# A nanobody against a Micromonosporaceae flavin reductase

The surface this nanobody covers on its target, a flavin reductase from Micromonosporaceae, is a patchwork of loops and helices. A proline-rich loop near the start of the chain lies on one side, and helical segments joined by another loop lie on the other.

Target sequence: MSGSRSHIPSRPLWYCHSCPGVPWPCPPARASLLAEYADDRTALAVYLGSNLYEALADLHRLRPNPGPDAAAVFARFLAWAVPPRAPYWPEGEPSRNQRP

Starting nanobody: QVQLQESGGGLVQPGGSLTLSCAASGYTFSDYDNGWFRQAPGKENEGVAAINNIDGRTTYADSVKGRFTISRDNAKDTVYLRMNSLKPEDTAIYYCASWDIFYVDSPDGAYWGQGTQVTVSS

Modelled complex:
Amino acid sequence: MSGSRSHIPSRPLWYCHSCPGVPWPCPPARASLLAEYADDRTALAVYLGSNLYEALADLHRLRPNPGPDAAAVFARFLAWAVPPRAPYWPEGEPSRNQRP
Amino acid sequence: QVQLQESGGGLVQPGGSLTLSCAASGYTFSDYDNGWFRQAPGKENEGVAAINNIDGRTTYADSVKGRFTISRDNAKDTVYLRMNSLKPEDTAIYYCASWDIFYVDSPDGAYWGQGTQVTVSS
């Protein structure tokens, strides 16, 4: 374990502690989390969701106008860790990309 | 249209110094964080230094702490990387990046420059 480097968030901006300029979760953190939760992806989603909530609160406190873009922060924190099962949006929102 | 243009790279001897500049246009520069990233042959892109637009805090990779300094000039829409005590392992293409942390959706979600080569060799 040479120079164990923790890829944990640095609050309140939630950059990776070890990767200058890289938003958490950084690529090494993503890889580590997928490996750690390989047998329990629901637990991973719960963990990332709680961090997402804290990050939105921190970011909103820092800059309420314009506040953080919730869809962007969701994509950053959680979307990469859950497989897509349904369309990202319900049928009530028409897509610009119509059926071919 | 957003442009980031790096300059100041080149060939330098070990122990030498260089200052990189990154001129930005096409967006409200002062609303964004800035950083310098580098990619050496055969290695992954790594963050070198970053500066936050809200409070001006800076962060550095351990390998460059004490040798490199990031700064920005909002009047000139320019971010700088002053590199001192250069070593052969600093040889890389250096990229300027600009992003809004309140809007980033991925770890590489940024505007990127084209890069400038820094070569440290005898």

Residues are numbered sequentially along each chain, without an antibody numbering scheme. Every gain, loss or tie described here is a computational estimate, as is every structure, and nothing has been measured. Each design is built from the best design so far and compared with it.

## The CDR3 loop

What happens when the binder's Asp105 is changed to Ala? In CDR3, the aspartate rests on the target's helical Ala72 and forms a backbone hydrogen bond with Arg76. The design scores above the starting nanobody, and the substitution is kept. The pose shifts: Ala105 packs against Ala72 and Arg76, while the binder's Val104 leaves the target's Pro23. A small, uncharged side chain may sit more easily against this helix.

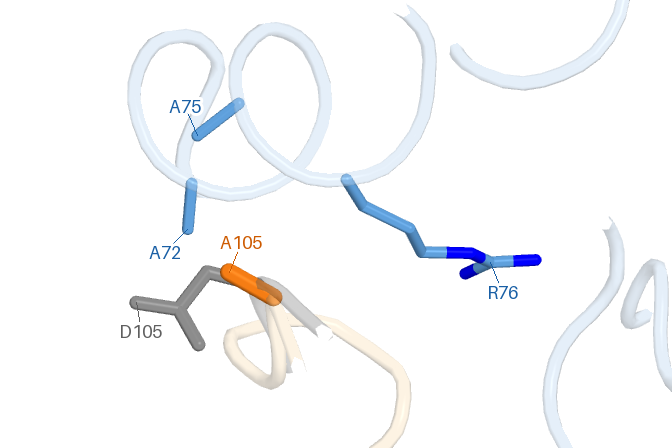
Asp105 to Ala beside the target's Ala72, Ala75 and Arg76, with the old side chain gray, the new one orange and target residues blue. Throughout, dashed lines are the polar contacts of just the one model drawn; the text goes by what most predictions agree on, which may be fewer bonds.

How does Phe102 to Ser fare? This CDR3 ring lies against the target's Leu59, Leu62, Arg63 and Pro68, and its backbone hydrogen-bonds to that of Asp69. The substitution is computed to be strongly unfavorable. No reliable binding pose emerges, probably because a small polar group cannot cover this largely hydrophobic patch.

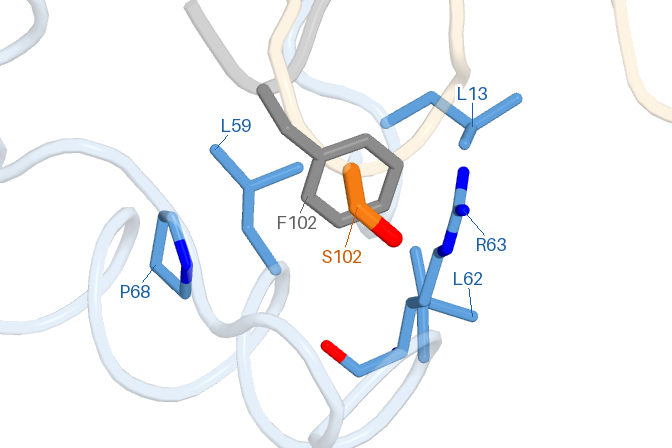
Phe102 to Ser, with the target's Leu13, Leu59, Leu62, Arg63 and Pro68.

What about Trp99 to Lys, also in CDR3? The tryptophan hydrogen-bonds to the target's Tyr15 and lies against both Tyr15 and Gly21. This design scores far below the best design so far. In a shifted pose, the lysine touches Pro23 instead, and new contacts elsewhere do not compensate. A flexible, charged chain seems a poor stand-in for the broad, flat indole.

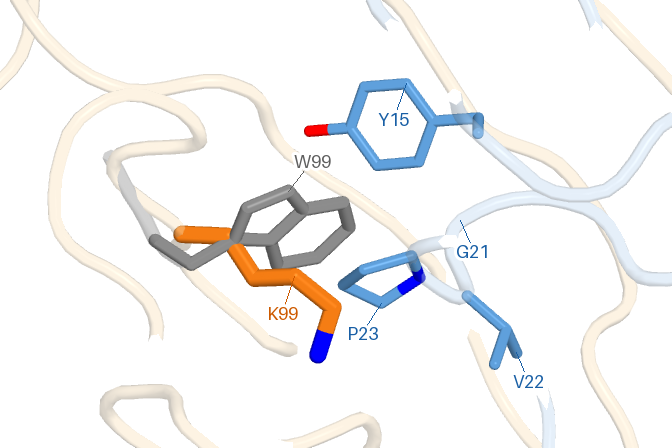
Trp99 to Lys near the target's Tyr15, Gly21, Val22 and Pro23, with the old binder laid onto the new pose.

What does Asp100 to Ser do? This CDR3 aspartate forms a salt bridge with the target's Arg63. The result is computed to be very unfavorable, and the binder can no longer be placed with confidence. Serine is polar but uncharged, which suggests that the charge pairing helps position the loop.

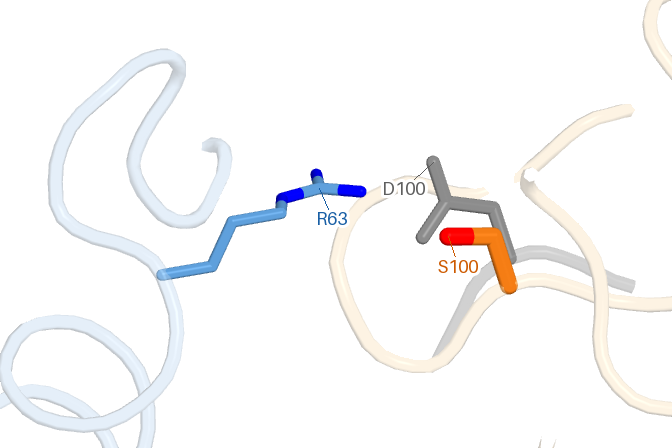
Asp100 to Ser and the target's Arg63, with the variant laid onto the earlier pose.

What follows from Gly109 to Asp, late in CDR3? The glycine has no lasting contact with the target. The design scores above the best design so far and takes its place. Asp109 makes no steady contact either, although Ile54 in the binder's CDR2 now reaches the target's Leu13. An effect on loop shape is possible, but the contacts at position 109 do not explain the gain.

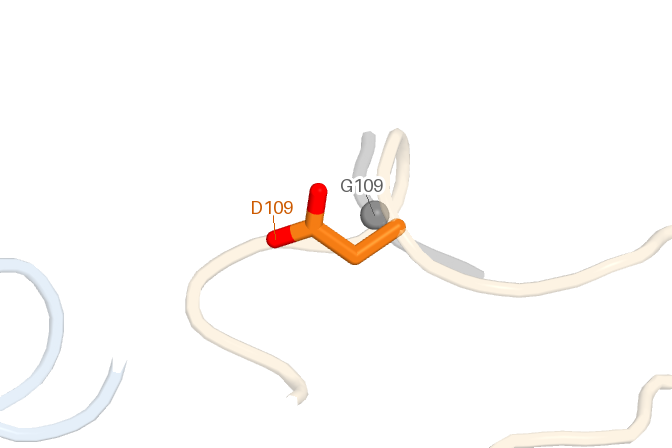
Gly109 to Asp, with no target residue close enough to be drawn.

## Around the target's Arg63

How do Arg57 to Ala and Asp100 to Trp work together? Arg57, in CDR2, only grazes the target's Arg11 and Pro12, while Asp100 pairs with Arg63. The design scores well below the best design so far. Ala57 has no steady partner, Trp100 rests on the target's Pro66, and the binder's Ile54 loses Leu13. The missing salt bridge is the likelier cause, though the substitutions are not separated here.

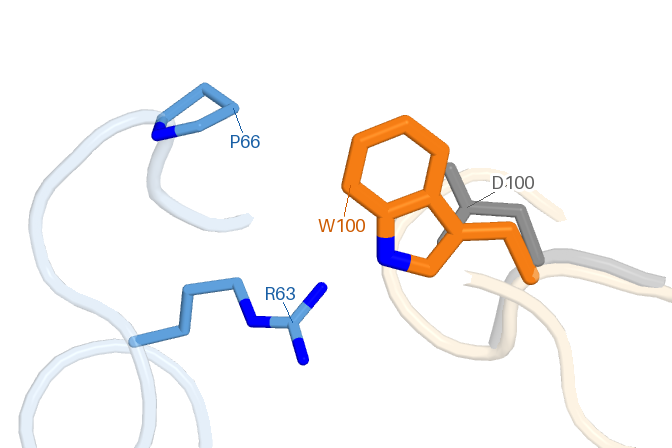
Asp100 to Trp near the target's Arg63 and Pro66, with the old binder laid onto the new pose.

What if Ile101 to Pro is combined with Phe102 to Tyr? Ile101, in CDR3, packs against the target's Tyr15 and Pro23, and Phe102 covers the patch around Leu59 and Leu62. The pair is computed to be highly unfavorable, and the pose becomes uncertain. Proline could distort the loop, or tyrosine's hydroxyl could be awkward among the leucines; either might be responsible.

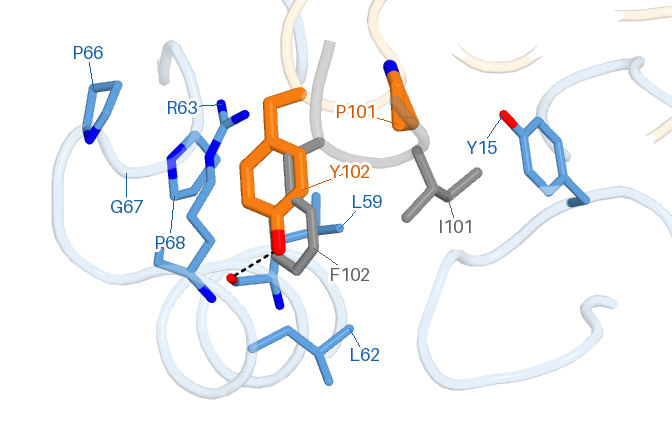
Ile101 to Pro and Phe102 to Tyr, with target residues including Tyr15, Leu59, Leu62, Arg63 and Pro68.

And Asp33 to Tyr with Asp100 to Ile? Asp33, in CDR1, hydrogen-bonds to the target's Tyr15, and Asp100 holds Arg63. This design scores far below the best design so far, with no dependable pose. Isoleucine cannot form the salt bridge, a loss that may suffice on its own, so the tyrosine's share is unknown.

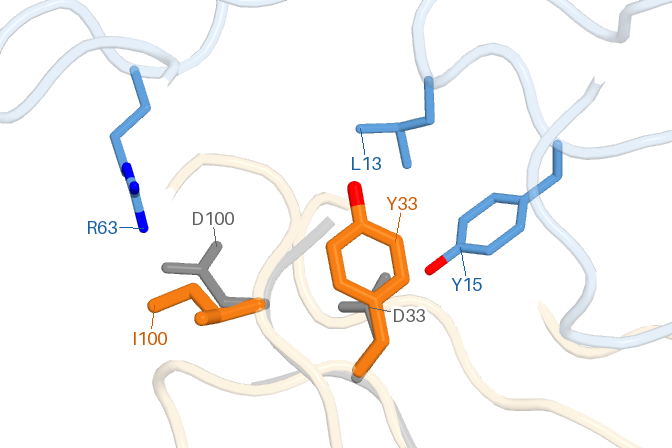
Asp33 to Tyr and Asp100 to Ile, laid onto the earlier pose beside the target's Leu13, Tyr15 and Arg63.

How does Phe102 to Trp compare? The phenylalanine sits among the target's Leu59, Leu62, Arg63 and Pro68. The substitution is computed to be unfavorable, though less so than serine. Tryptophan retains those contacts, adds Leu13 and Gly67, and hydrogen-bonds to the backbone of Leu59 and Arg63. The extra contacts leave the drop unexplained; perhaps the larger ring fits only with strain.

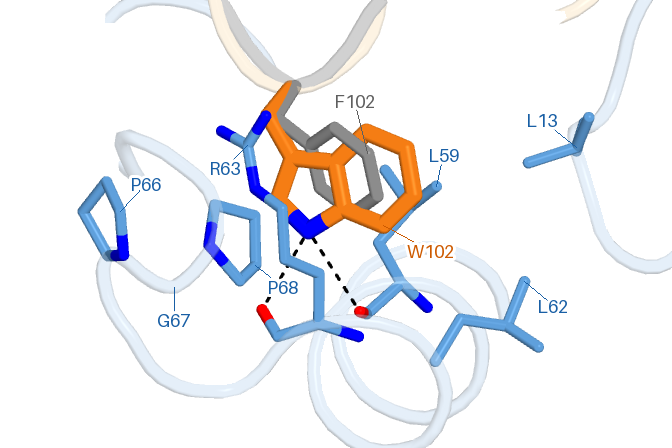
Phe102 to Trp among target residues including Leu13, Leu59, Leu62, Arg63, Gly67 and Pro68.

## Around the target's Tyr15

What does Asp33 to Leu do by itself? The aspartate is a hydrogen-bond partner of the target's Tyr15. The design scores much lower than the best design so far. Leucine packs against Tyr15 but cannot hydrogen-bond through its side chain, and the binder's Trp99 loses both its bond and its packing with that tyrosine, picking up Pro23. Asp33 may therefore help organize its neighbor as well as making its own contact.

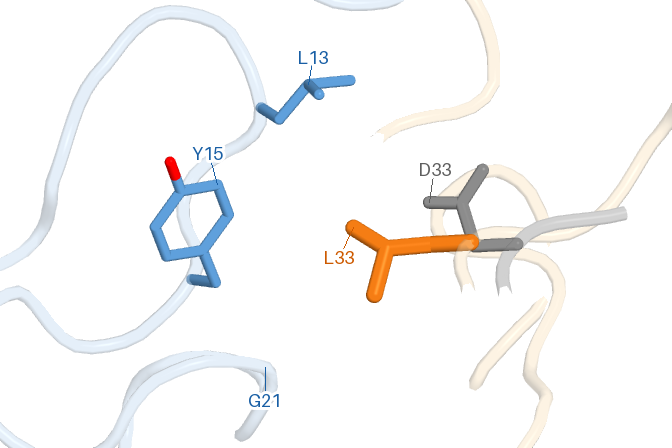
Asp33 to Leu, with the target's Leu13, Tyr15 and Gly21.

What comes of Ala50 to Gly with Asn52 to Trp, both in CDR2? Ala50 rests on the target's Pro20, and Asn52 on Leu13. Together they are computed to be strongly unfavorable. Gly50 hardly reaches Pro20, Trp52 contacts Leu13 and Tyr15, and the binder's Ile54 moves from Leu13 to Leu62. Thinner packing at one position or crowding at the other could account for the drop.

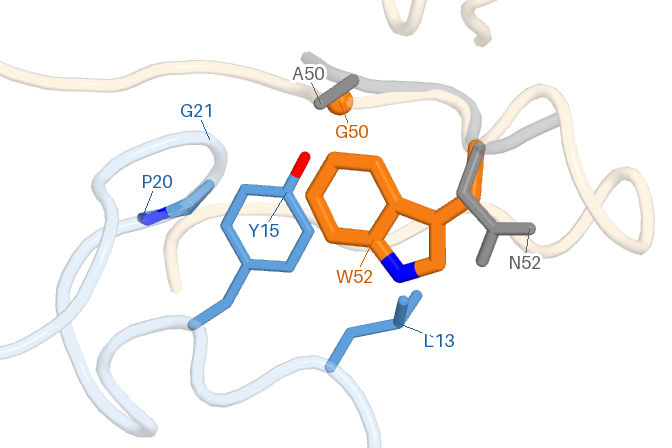
Ala50 to Gly and Asn52 to Trp, with the target's Leu13, Tyr15, Pro20 and Gly21.

What about Trp99 to Tyr alongside Asp100 to Tyr? The original residues engage the target's Tyr15 and Gly21, and its Arg63, respectively. The design falls far below the best design so far. Tyr99 preserves the packing but not the hydrogen bond, Tyr100 merely brushes Arg63, and the binder's framework Ala61 leaves Pro20. Aromatic bulk apparently does not make up for the lost polar interactions, although their separate costs are unknown.

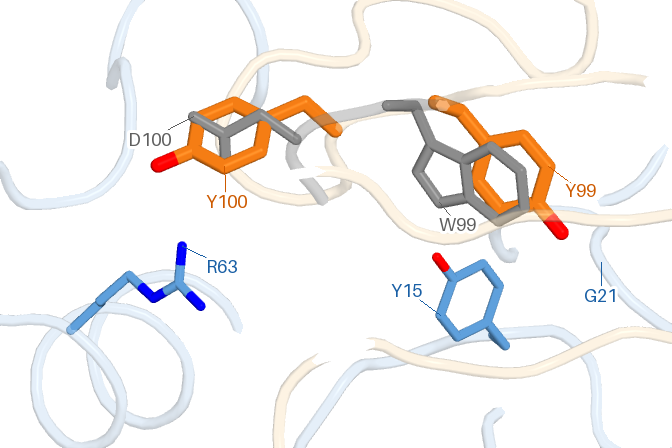
Trp99 to Tyr and Asp100 to Tyr, with the target's Tyr15, Gly21 and Arg63.

## The flanks of CDR3 and CDR2

Does Asp108 to Ser make a difference? This CDR3 aspartate has no steady partner on the target. The design scores about level with the best design so far, and the substitution is not kept. Serine has no steady partner either, so the charge here seems to matter little.

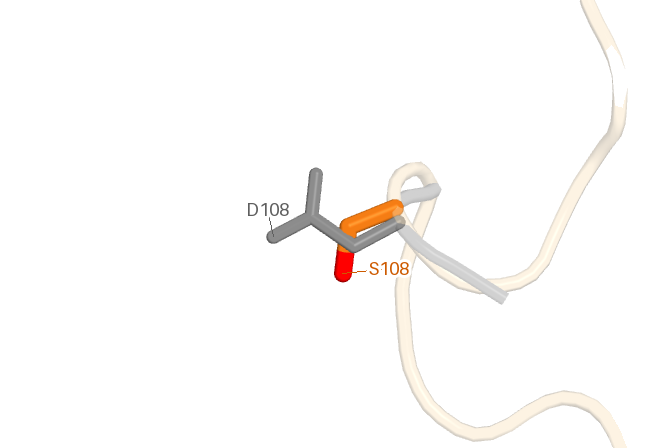
Asp108 to Ser, with no target residue near enough to be shown.

How do Asn52 to Pro and Pro107 to Leu fare together? Asn52 touches the target's Leu13. Pro107, in CDR3, lies against Pro27 and Arg30 in the starting complex but by now has no steady contact. The pair is computed to be favorable, and both substitutions are carried forward. Pro52 packs against Leu13 and Tyr15, and Leu107 against Val22 and Pro23. The binder's Ile54 gains the target's Leu62 as Phe102 gives it up, and Ala105 moves from Ala72 to Ala75. Better hydrophobic coverage is a plausible reason, but neither substitution can be credited alone.

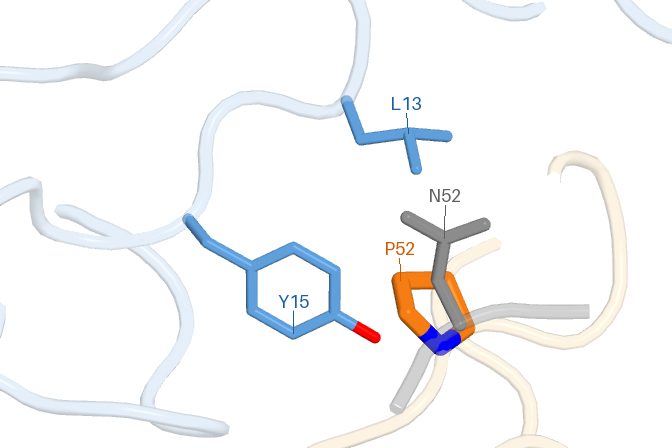
Asn52 to Pro, with the target's Leu13 and Tyr15.

What happens with Asp33 to Ser and Ile101 to Phe? Both original residues meet the target's Tyr15, and Ile101 also touches Pro23. The design scores a long way below the best design so far. Phe101 keeps the isoleucine's contacts and adds Leu13, but Ser33 has no steady partner. The binder's Trp99 loses its hydrogen bond to Tyr15, and Pro52 its packing there. The resemblance to Asp33 to Leu points to the missing aspartate, though phenylalanine may contribute.

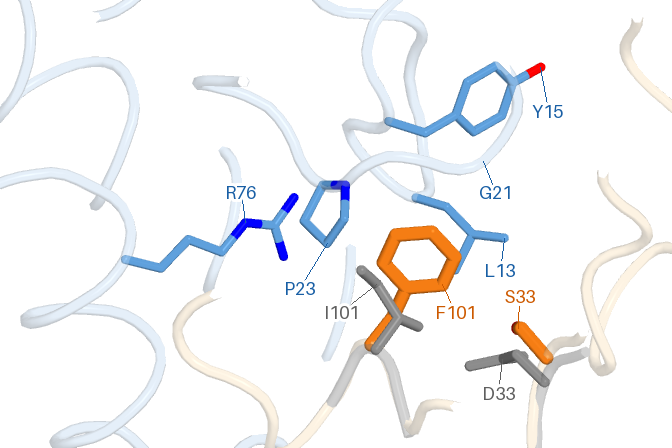
Asp33 to Ser and Ile101 to Phe, with the target's Leu13, Tyr15, Gly21, Pro23 and Arg76.

What is the effect of Ile54 to Tyr? This CDR2 isoleucine spans the target's Leu13 and Leu62. The substitution is computed to be roughly neutral, and isoleucine stays. Tyrosine touches the same leucines, and the binder's Phe102 regains Leu62. The site appears to accept either a branched or an aromatic side chain.

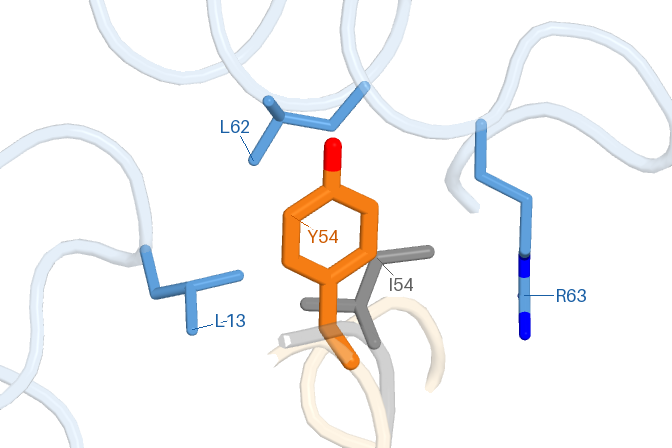
Ile54 to Tyr, with the target's Leu13, Leu62 and Arg63.

What about Ala50 to Leu with Ala105 to Thr? The alanines rest on the target's Pro20 and Ala75, respectively. The design roughly ties the best design so far and is set aside. Leu50 adds Tyr15 and Gly21, while Thr105 adds Arg76 and a hydrogen bond to the backbone of Ala72. The binder's Pro52 loses Tyr15, so gains and losses may cancel.

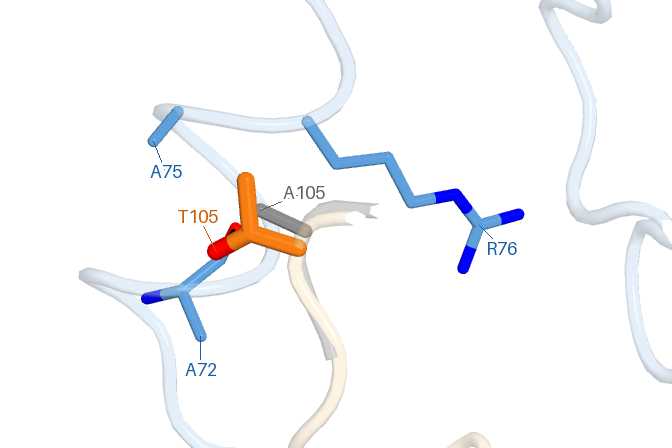
Ala105 to Thr, with the target's Ala72, Ala75 and Arg76.

Does Asp55 to Asn change anything? This CDR2 aspartate only skims the target's Leu13. The design scores neither clearly above nor below the best design so far, so aspartate remains. Asparagine makes the same faint contact, suggesting that the charge is unimportant here.

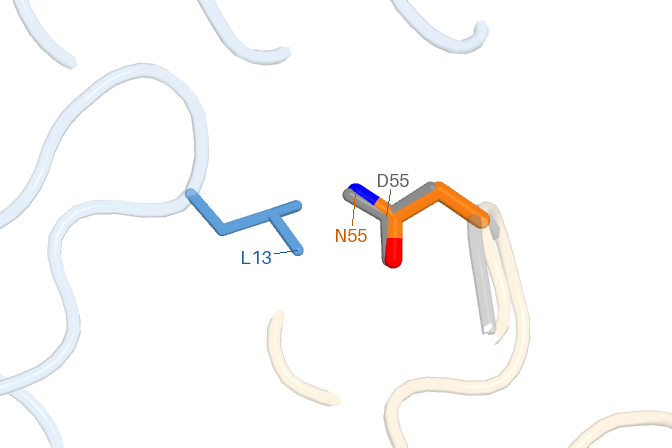
Asp55 to Asn beside the target's Leu13.

## The whole interface

The best design overall carries Asn52 to Pro, Asp105 to Ala, Pro107 to Leu and Gly109 to Asp. It scores far above the starting nanobody, and its interface is predicted with confidence.

Final nanobody: QVQLQESGGGLVQPGGSLTLSCAASGYTFSDYDNGWFRQAPGKENEGVAAIPNIDGRTTYADSVKGRFTISRDNAKDTVYLRMNSLKPEDTAIYYCASWDIFYVASLDDAYWGQGTQVTVSS

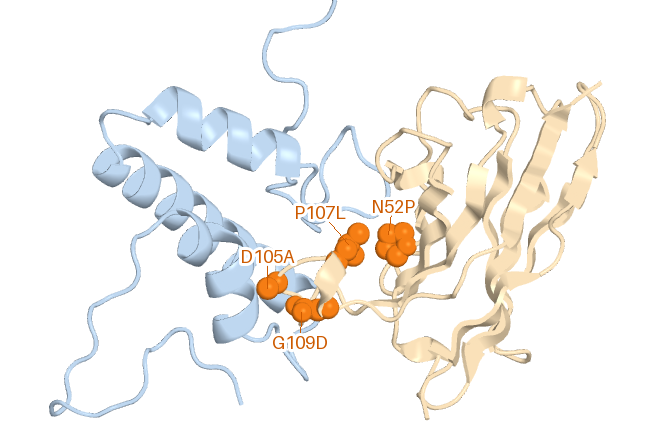
The final complex, with the target pale blue, the binder pale orange and side chains that differ from the start as orange spheres.

The predictions favor a binder that keeps Asp33 and Trp99 hydrogen-bonded to the target's Tyr15, Asp100 paired with Arg63, and Phe102 on the patch formed by Leu59, Arg63 and Pro68. Ile101 supports this core against Tyr15 and Pro23, although it is only ever replaced alongside another substitution.

Around the core, they favor modest hydrophobic side chains: Ala105 against the target's helix, and Pro52 with Leu107 against its Leu13, Tyr15, Val22 and Pro23. Asp109 is also favored, for unclear reasons, while binder positions 54, 55 and 108 tolerate the substitutions tried. The changes to avoid are removing either core aspartate, replacing Trp99 with lysine, and making position 102 small and polar or as bulky as tryptophan. On this surface, extra contacts alone do not ensure better predicted binding.